Engineer: The target is a helix-turn-helix domain-containing protein from Devosia, possibly just one domain of it: MSQQQHHPTPAQIRAGRALVDWSQQELAGHSGIGRRTVAAYENGGNRVMPTSVVAMKEALERAGIRFSGEDEPEGVHRVPASREIPDRDVR

The starting antibody Fv, numbered sequentially along each chain, is: VH: EVQLVESGGGLVQPGKSLKLSCEASGFTFSDYVMHWVRQAPGRGLESVAYIMMSGSSAKYADAVKGRFTVSRDNAKNLLFLQMNILKSEDTAMYYCAREVYLRLYWGQGTMVTVSS VL: DIQMTQSPSSLPASLGDRVTINCQASQDIGKSLNWYQQKPGKAPKLLIYYANKLADGVPSRFSGSGSGRDSSFTISSLESEDIGSYYCQQTFGDPMTFGPGTKLEIK

Predicted starting complex, target first:
């Protein structure tokens, strides 16, 4: 029911970033926030603005990361790209 | 089978409006960021706009900001580009593109010609 | 916006040649860069993503490398079907932007 209020933990952000092989600078760039903010959150900073956490979450989701919901075991997954049929010329 | 089919292109006079459509099939449309990218004849690729999965936010190139509006209807699997106050420099092939994990997969395009 | 440049703009080459196309970003983009091929009259097609990863179904003669501001794209042995234009695209910042393209021609 109320599932969009869940923020990924610092550990989940770090794990998601690692799964897509991003540096903190890359996550910051994709999120539109400062690298220091990424570092502060990943080190357990509770004073990072919720909008920054949402931006990091959305950037990682856009890159193929799914964060577990409240009803799931705690975790982070890389979701496979959708099935895409290659161009016939490349067979 | 994944398909993106653009339509609504044509010849239009400067200052007029045109609305492009892109019909998506073969995938869960609401799961993907969608893009409009254009290519003027004999020129390179230029990002025009993109829209997030829910349609809640969109981003525009500076050249079209204030004149173009991207939107989506997730129930109907449609992406739109409303183009107002068209200029000759808007003449281009307009591609609909699906973003899969920061990678673009393209439709065939629809041609827009802005000329007197 | 992050500006992208490419060199050369036009590249005549012979069959079997090793071909290299360069792309430069106006700032550090890490490895957040894709390469697209556009054959004449066709829509662009993804070849390389995240600087050096080969897209599904793409022949292994295509490769990419680089990080930061400088990236390159290589065809190890040019084939006739490789004629077309090649575009880099940064995915680091919004909006995503493309290089101006490199037109590859067989001499």
């Amino acid at each position: 029911m109320s599932q969009q209020q869940h923020h990924p933990t610092p550990a989940q952000i770090r794990a998601g970033r690692a799964l897509v092989d991003w540096s903190q600078q890359e996550l910051a760039g994709h999120s539109g926030i400062g690298r220091r903010t990424v570092a502060a959150y990943e080190n357990g900073g509770n004073r990072v603005m919720p909008t920054s956490v949402v931006a990091m979450k959305e950037a990682l989701e856009r890159a193929g990361i799914r964060f577990s919901g409240e009803d799931e075991p705690e975790g982070v997954h890389r979701v496979p790209a959708s099935r895409e049929i290659p161009d016939r010329d490349v067979r | 089978e994944v398909q993106l089919v653009e339509s609504g292109g044509g010849l239009v006079q400067p200052g007029k409006s045109l609305k492009l459509s892109c019909e998506a099939s073969g995938f869960t449309f609401s799961d993907y960021v969608m893009h409009w990218v254009r290519q003027a004849p004999g020129r390179g690729l230029e990002s025009v706009a993109y829209i997030m999965m829910s349609g809640s936010s969109a981003k525009y190139a500076d050249a079209v900001k204030g004149r173009f509006t991207v939107s989506r209807d997730n129930a109907k699997n449609l992406l739109f580009l409303q183009m107002n106050i068209l200029k000759s420099e808007d003449t281009a092939m307009y591609y609909c593109a699906r973003e899969v994990y920061l990678r673009l997969y393209w439709g065939q395009g629809t041609m827009v010609t802005v000329s007197s | 916006d992050i500006q992208m440049t490419q060199s050369p703009s036009s590249l005549p080459a012979s069959l079997g040649d090793r071909v290299t196309i360069n792309c430069q970003a106006s700032q550090d983009i890490g490895k957040s860069l894709n390469w697209y091929q556009q054959k004449p009259g066709k829509a662009p097609k993804l070849l390389i993503y995240y600087a050096n990863k080969l897209a599904d179904g793409v022949p292994s003669r295509f490769s990419g490398s680089g990080s930061g501001r400088d990236s390159s794209f290589t065809i190890s042995s040019l084939e006739s079907e490789d004629i077309g234009s090649y575009y880099c695209q940064q995915t680091f910042g919004d909006p995503m932007t493309f290089g101006p393209g490199t037109k590859l021609e067989i001499k």

Analyst: All structures and binding effects here are model predictions, and experiments might show something different.

Engineer: L:Y50D, in light-chain CDR-L2: keep or toss, binding-wise?

Analyst: Toss; predicted binding worsens. The tyrosine rests against the target's D21, W22 and E26, hydrogen bonding to E26 and the D21 backbone. Aspartate makes no lasting contact, probably being too short and wrongly charged for this acidic patch. The binder shifts, and L:K31 and L:S32 lose their hydrogen bonds to E26.

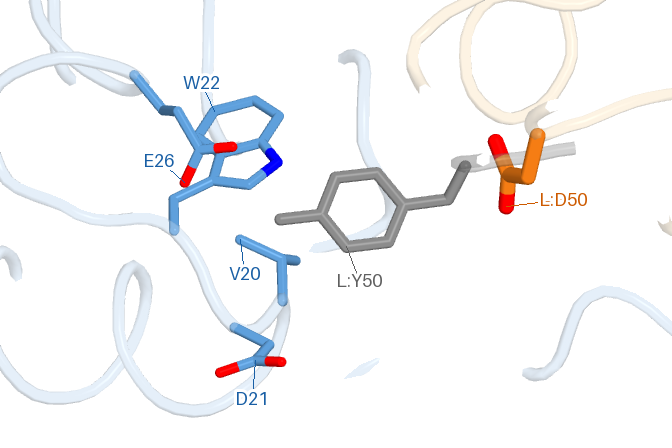
L:Y50D beside target V20, D21, W22 and E26, with the old side chain gray, the new one orange and target residues blue. Each close-up shows one of several predicted models, with close polar atoms joined by dashes; only those that persist from model to model count as bonds in the text.

Engineer: Tell me what L:I29N does to affinity for the target.

Analyst: It lowers predicted affinity. Either residue only grazes target E26, yet the pose moves and E26 loses its hydrogen bond with L:S32 and its packing with L:Y50. The isoleucine may support CDR-L1 from within, a job that suits polar asparagine poorly.

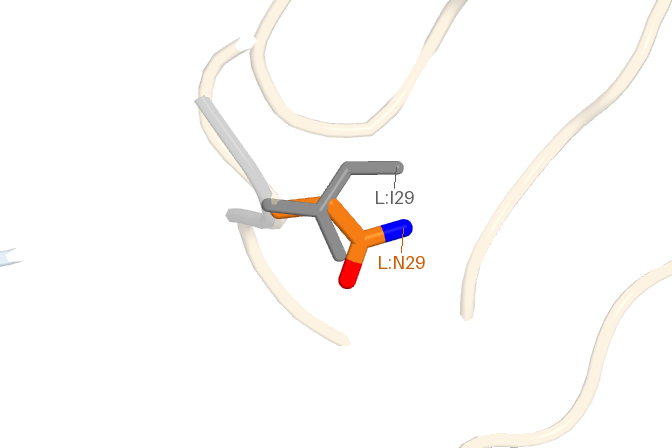
L:I29N, with no target residue near enough to draw.

Engineer: Say what H:Y101Q, in heavy-chain CDR-H3, does to the interaction with the target.

Analyst: It tightens the modelled interaction and becomes the reference. Glutamine keeps the tyrosine's packing on target A63, G64 and A81 and its hydrogen bond to the V79 backbone. It gives up P80 and the packing on V79 but hydrogen bonds to E84, while H:L102 gains contact with target H30. A slimmer, neutral polar side chain seems to fit better here.

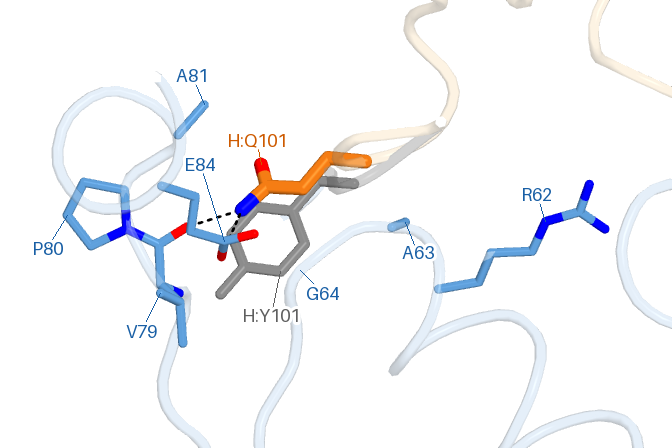
H:Y101Q among target R62, A63, G64, V79, P80, A81 and E84.

Engineer: If the binder carried L:I29V, would its binding get stronger?

Analyst: No, it is predicted to weaken. Valine brushes target E26 just as isoleucine does, and H:L102 comes away from target H30. That explains little, but with asparagine also faring worse, the loop may need isoleucine's full hydrophobic bulk.

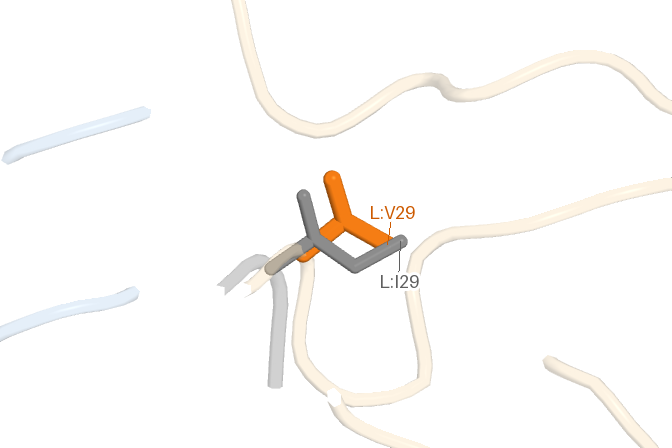
L:I29V, with no target residue within drawing range.

Engineer: Is the L:Y50W variant a stronger binder than the reference?

Analyst: No, far weaker in the predictions. Tryptophan only skims target D21, W22 and E26, and the tyrosine's hydrogen bonds disappear. The binder shifts, again parting L:K31 and L:S32 from E26. Aromatic character alone seems insufficient; tyrosine's size and hydroxyl probably both matter.

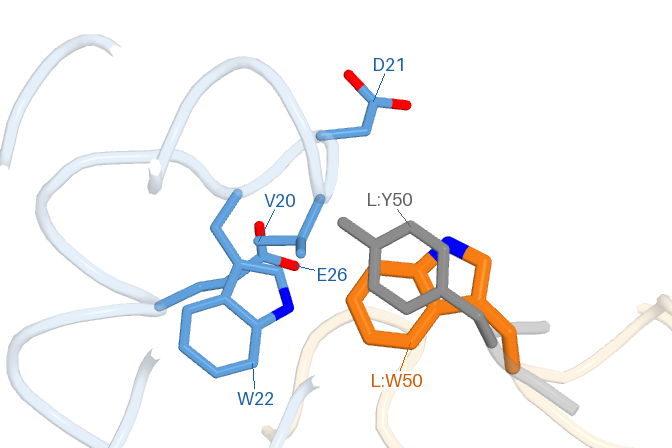
L:Y50W next to target V20, D21, W22 and E26.

Engineer: Any binding penalty from L:K31Y?

Analyst: Yes, a large predicted penalty. In the reference, this CDR-L1 lysine forms a salt bridge with target D21, and its backbone hydrogen bonds to E26. Tyrosine holds neither, the pose changes, and L:S32 loses a hydrogen bond to E26. The positive charge likely helps anchor the loop.

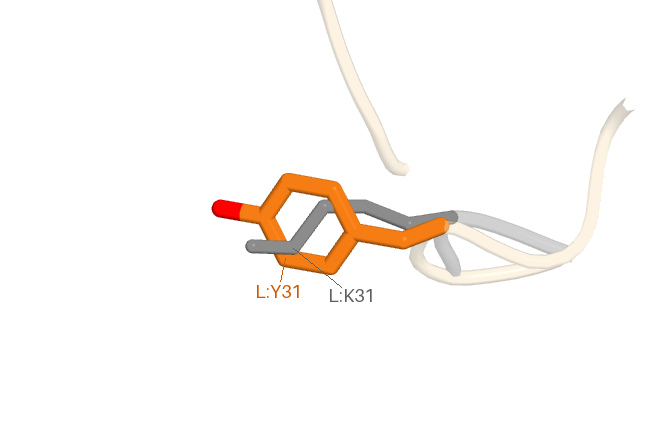
L:K31Y, with the old binder laid onto the new pose and no target residue close enough to draw.

Engineer: H:Q101K: keep or toss?

Analyst: Toss; computed binding worsens sharply. Lysine retains target A63, G64 and the V79 backbone hydrogen bond, but loses A81 and E84. The binder also moves, breaking hydrogen bonds from L:K31 and L:S32 to E26. A positive charge may sit badly near target R62 and R78, which neutral glutamine and tyrosine tolerate.

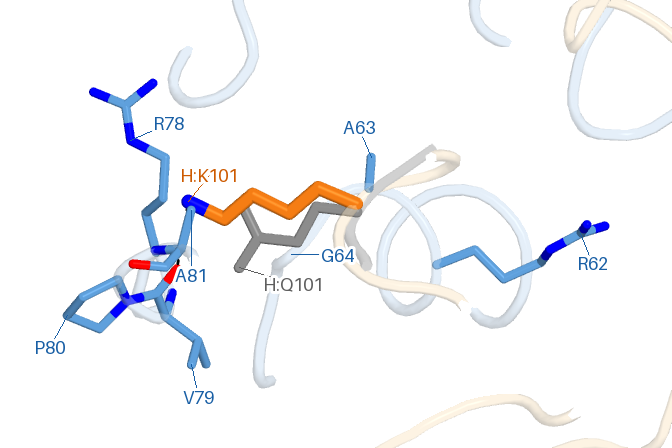
H:Q101K among target R62, A63, G64, R78, V79, P80 and A81.

Engineer: Tell me what L:D94Q does to affinity.

Analyst: It leaves predicted affinity about unchanged, so the reference stays. Both side chains at this CDR-L3 position have only marginal contact with target R62, whose packing passes from H:E99 to H:V33. The aspartate's charge apparently contributes little.

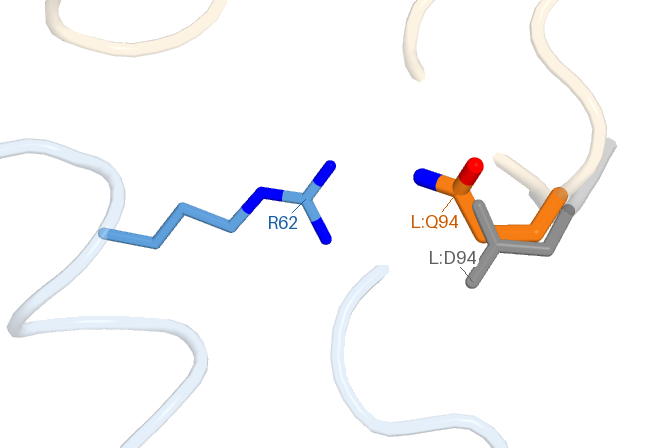
L:D94Q near target R62.

Engineer: Say what H:G26D does to the interaction.

Analyst: Nothing notable; the modelled interaction holds, and the reference keeps glycine. Neither residue at this CDR-H1 position engages the target steadily, so the added charge seems to have no partner.

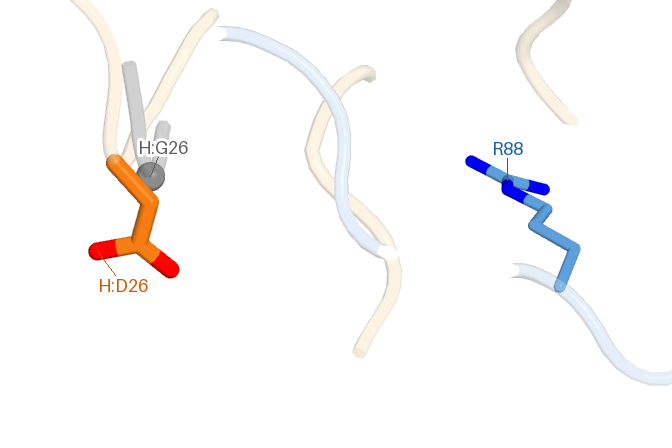
H:G26D with target R88.

Engineer: If the binder carried L:D28R, would it bind more strongly?

Analyst: No, binding is expected to weaken. Neither residue makes lasting contact from this part of CDR-L1. H:L102 loses its contact with target H30, but that hardly explains the result. Reversing the charge might disturb the loop indirectly.

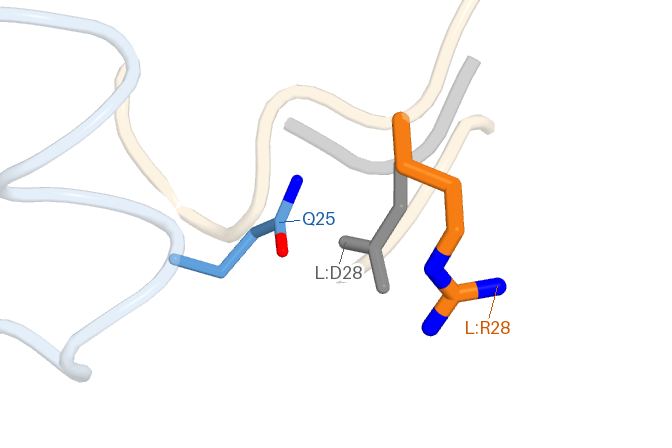
L:D28R with target Q25.

Engineer: Is H:Y105W a stronger binder than the reference?

Analyst: No, it is predicted to be equivalent and is not carried forward. The CDR-H3 tyrosine lies against target I85. Tryptophan instead brushes D89, while H:Q101 gains packing on E84. These changes near the target's tail may simply cancel.

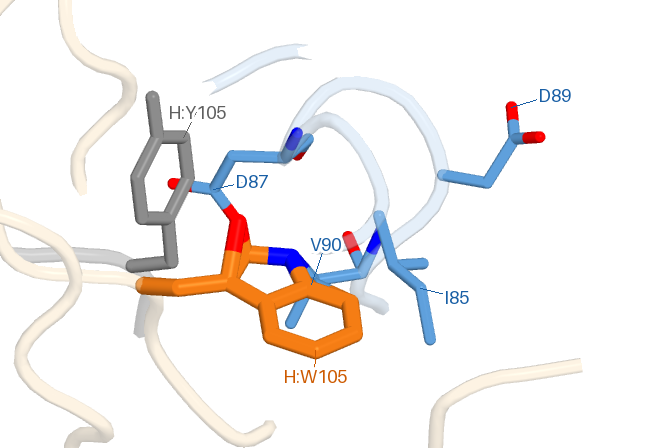
H:Y105W near target I85, D87, D89 and V90.

Engineer: Any binding penalty from H:R103A?

Analyst: Yes, the predictions show a penalty. Arginine only grazes target A81, and alanine has no steady contact. So small a loss is an incomplete explanation; the arginine may also help shape CDR-H3.

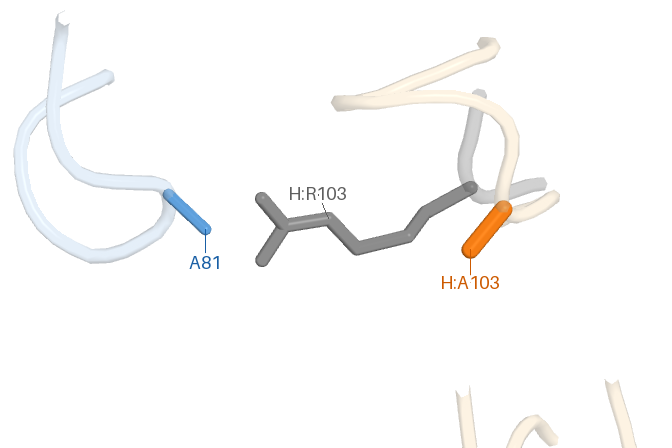
H:R103A beside target A81.

Engineer: L:M96W: keep or toss, binding-wise?

Analyst: Keep; predicted binding improves, and the new reference carries it along with H:Y101Q. The contacts do not show why. Both CDR-L3 residues just brush target R62, and H:L102 loses target H30, so that contact appears dispensable. The larger ring may fill space between the heavy and light chains and steady their loops.

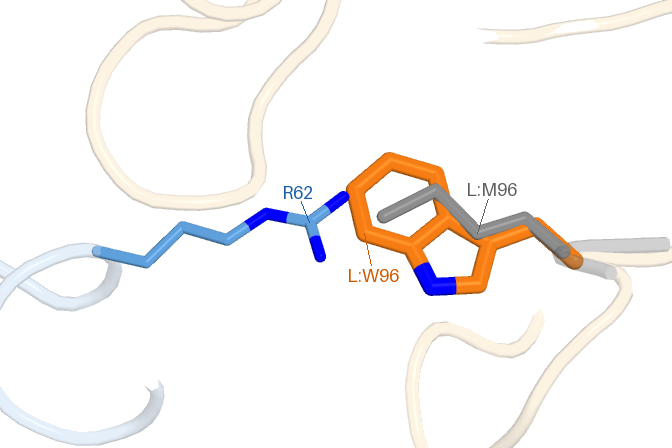
L:M96W near target R62.

Engineer: Tell me what L:S32D does to affinity.

Analyst: It lowers predicted affinity greatly. This CDR-L1 serine hydrogen bonds to target E26 and H30, and its backbone also bonds to E26. Aspartate keeps the H30 bond but loses those to E26 and presses a negative charge against that glutamate, which is likely repulsive. H:V100 also loses target A81.

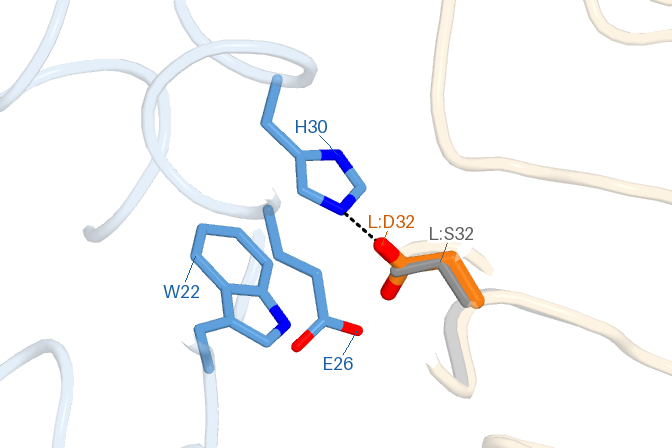
L:S32D beside target W22, E26 and H30.

Engineer: Say what L:G30R does to the interaction.

Analyst: It loosens the modelled interaction considerably. Glycine scarcely meets target E26, whereas arginine forms salt bridges with D21 and E26 and a hydrogen bond to the D21 backbone. However, the backbones of L:K31 and L:S32 lose their hydrogen bonds to E26. The new charge pairs seem a poor trade for that close fit.

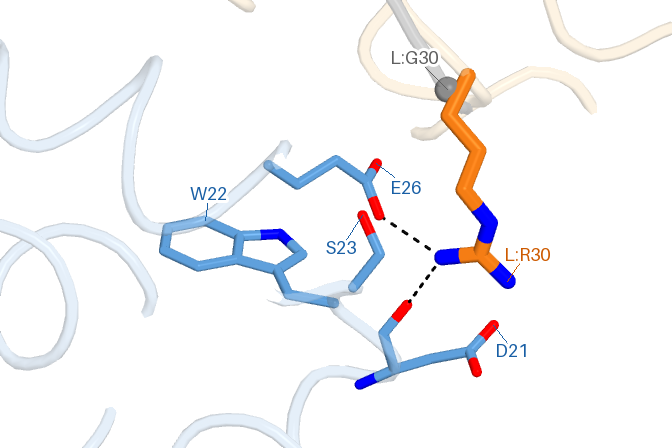
L:G30R with target D21, W22, S23 and E26.

Engineer: If the binder carried L:S32N, would binding get stronger?

Analyst: No, it is predicted to weaken greatly. Asparagine still hydrogen bonds to target E26 and H30, but its backbone bond to E26 is gone. L:K31 loses its hold on D21 and E26, and H:L102 leaves R62. Since neutral asparagine and charged aspartate both fare badly, anything bigger than serine may crowd this spot.

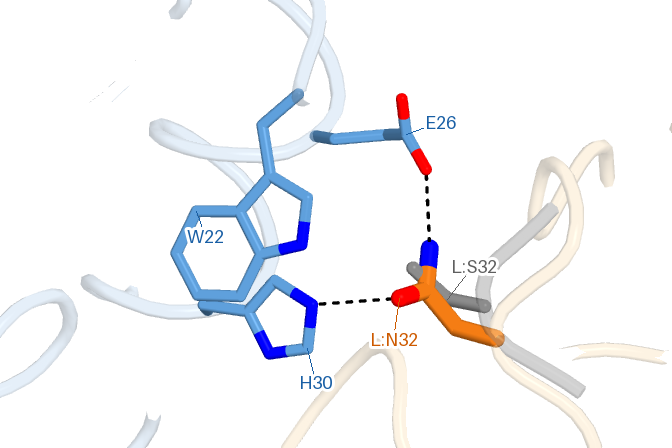
L:S32N beside target W22, E26 and H30.

Engineer: Is L:G30F a stronger binder than the reference?

Analyst: No, weaker by prediction. Phenylalanine adds packing on target Q25 and E26, but L:K31 loses its D21 salt bridge, and the same backbone bonds to E26 break as with arginine. Glycine's small size or flexibility probably lets the loop sit close.

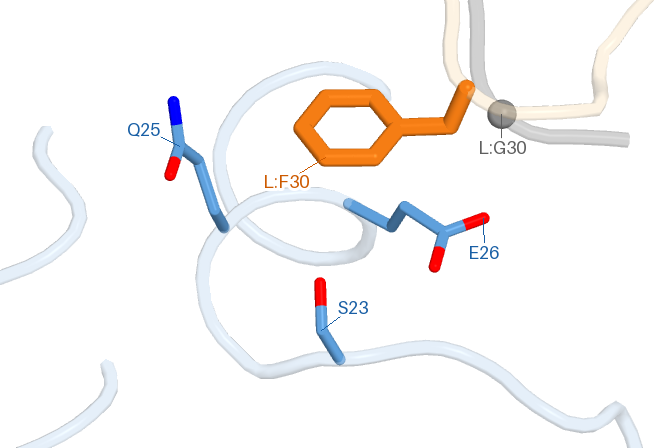
L:G30F with target S23, Q25 and E26.

Engineer: Which design is best overall?

Analyst: H:Y101Q+L:M96W, predicted to bind far better than the start, with a confidently modelled interface: VH: EVQLVESGGGLVQPGKSLKLSCEASGFTFSDYVMHWVRQAPGRGLESVAYIMMSGSSAKYADAVKGRFTVSRDNAKNLLFLQMNILKSEDTAMYYCAREVQLRLYWGQGTMVTVSS VL: DIQMTQSPSSLPASLGDRVTINCQASQDIGKSLNWYQQKPGKAPKLLIYYANKLADGVPSRFSGSGSGRDSSFTISSLESEDIGSYYCQQTFGDPWTFGPGTKLEIK

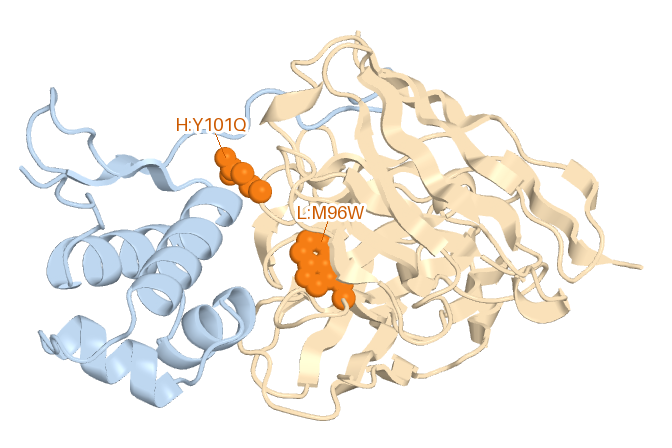
The final complex, with the target pale blue, the binder pale orange and side chains that differ from the start as orange spheres.

Engineer: What does this target want from a binder?

Analyst: The predictions favor a precise light-chain fit around target D21, W22, E26 and H30. That means a positive lysine at L:31, a small hydroxyl-bearing serine at L:32, and tyrosine at L:50 for both packing and hydrogen bonding. Glycine at L:30 and isoleucine at L:29 appear to support that arrangement. L:T91 and L:F92 add backbone hydrogen bonds to H30, and the phenylalanine covers Q25, E26 and G29, though neither position is varied here.

On the heavy chain, they favor neutral glutamine at H:101, against target A63, G64 and A81 and bonded to the V79 backbone. Around it, also unvaried, H:E99 pairs with R62, H:V100 meets A81, and H:L102 lies on W22, R62 and A63. Tryptophan at L:96, arginine at H:103 and aspartate at L:28 are preferred despite little or no direct contact, while H:26, H:105 and L:94 tolerate the mutations tried.

The predictions argue against acidic residues next to target E26, lysine at H:101, and extra bulk at L:30, L:32 or L:50. Above all, they disfavor new side-chain contacts that cost CDR-L1 its backbone hydrogen bonds to E26.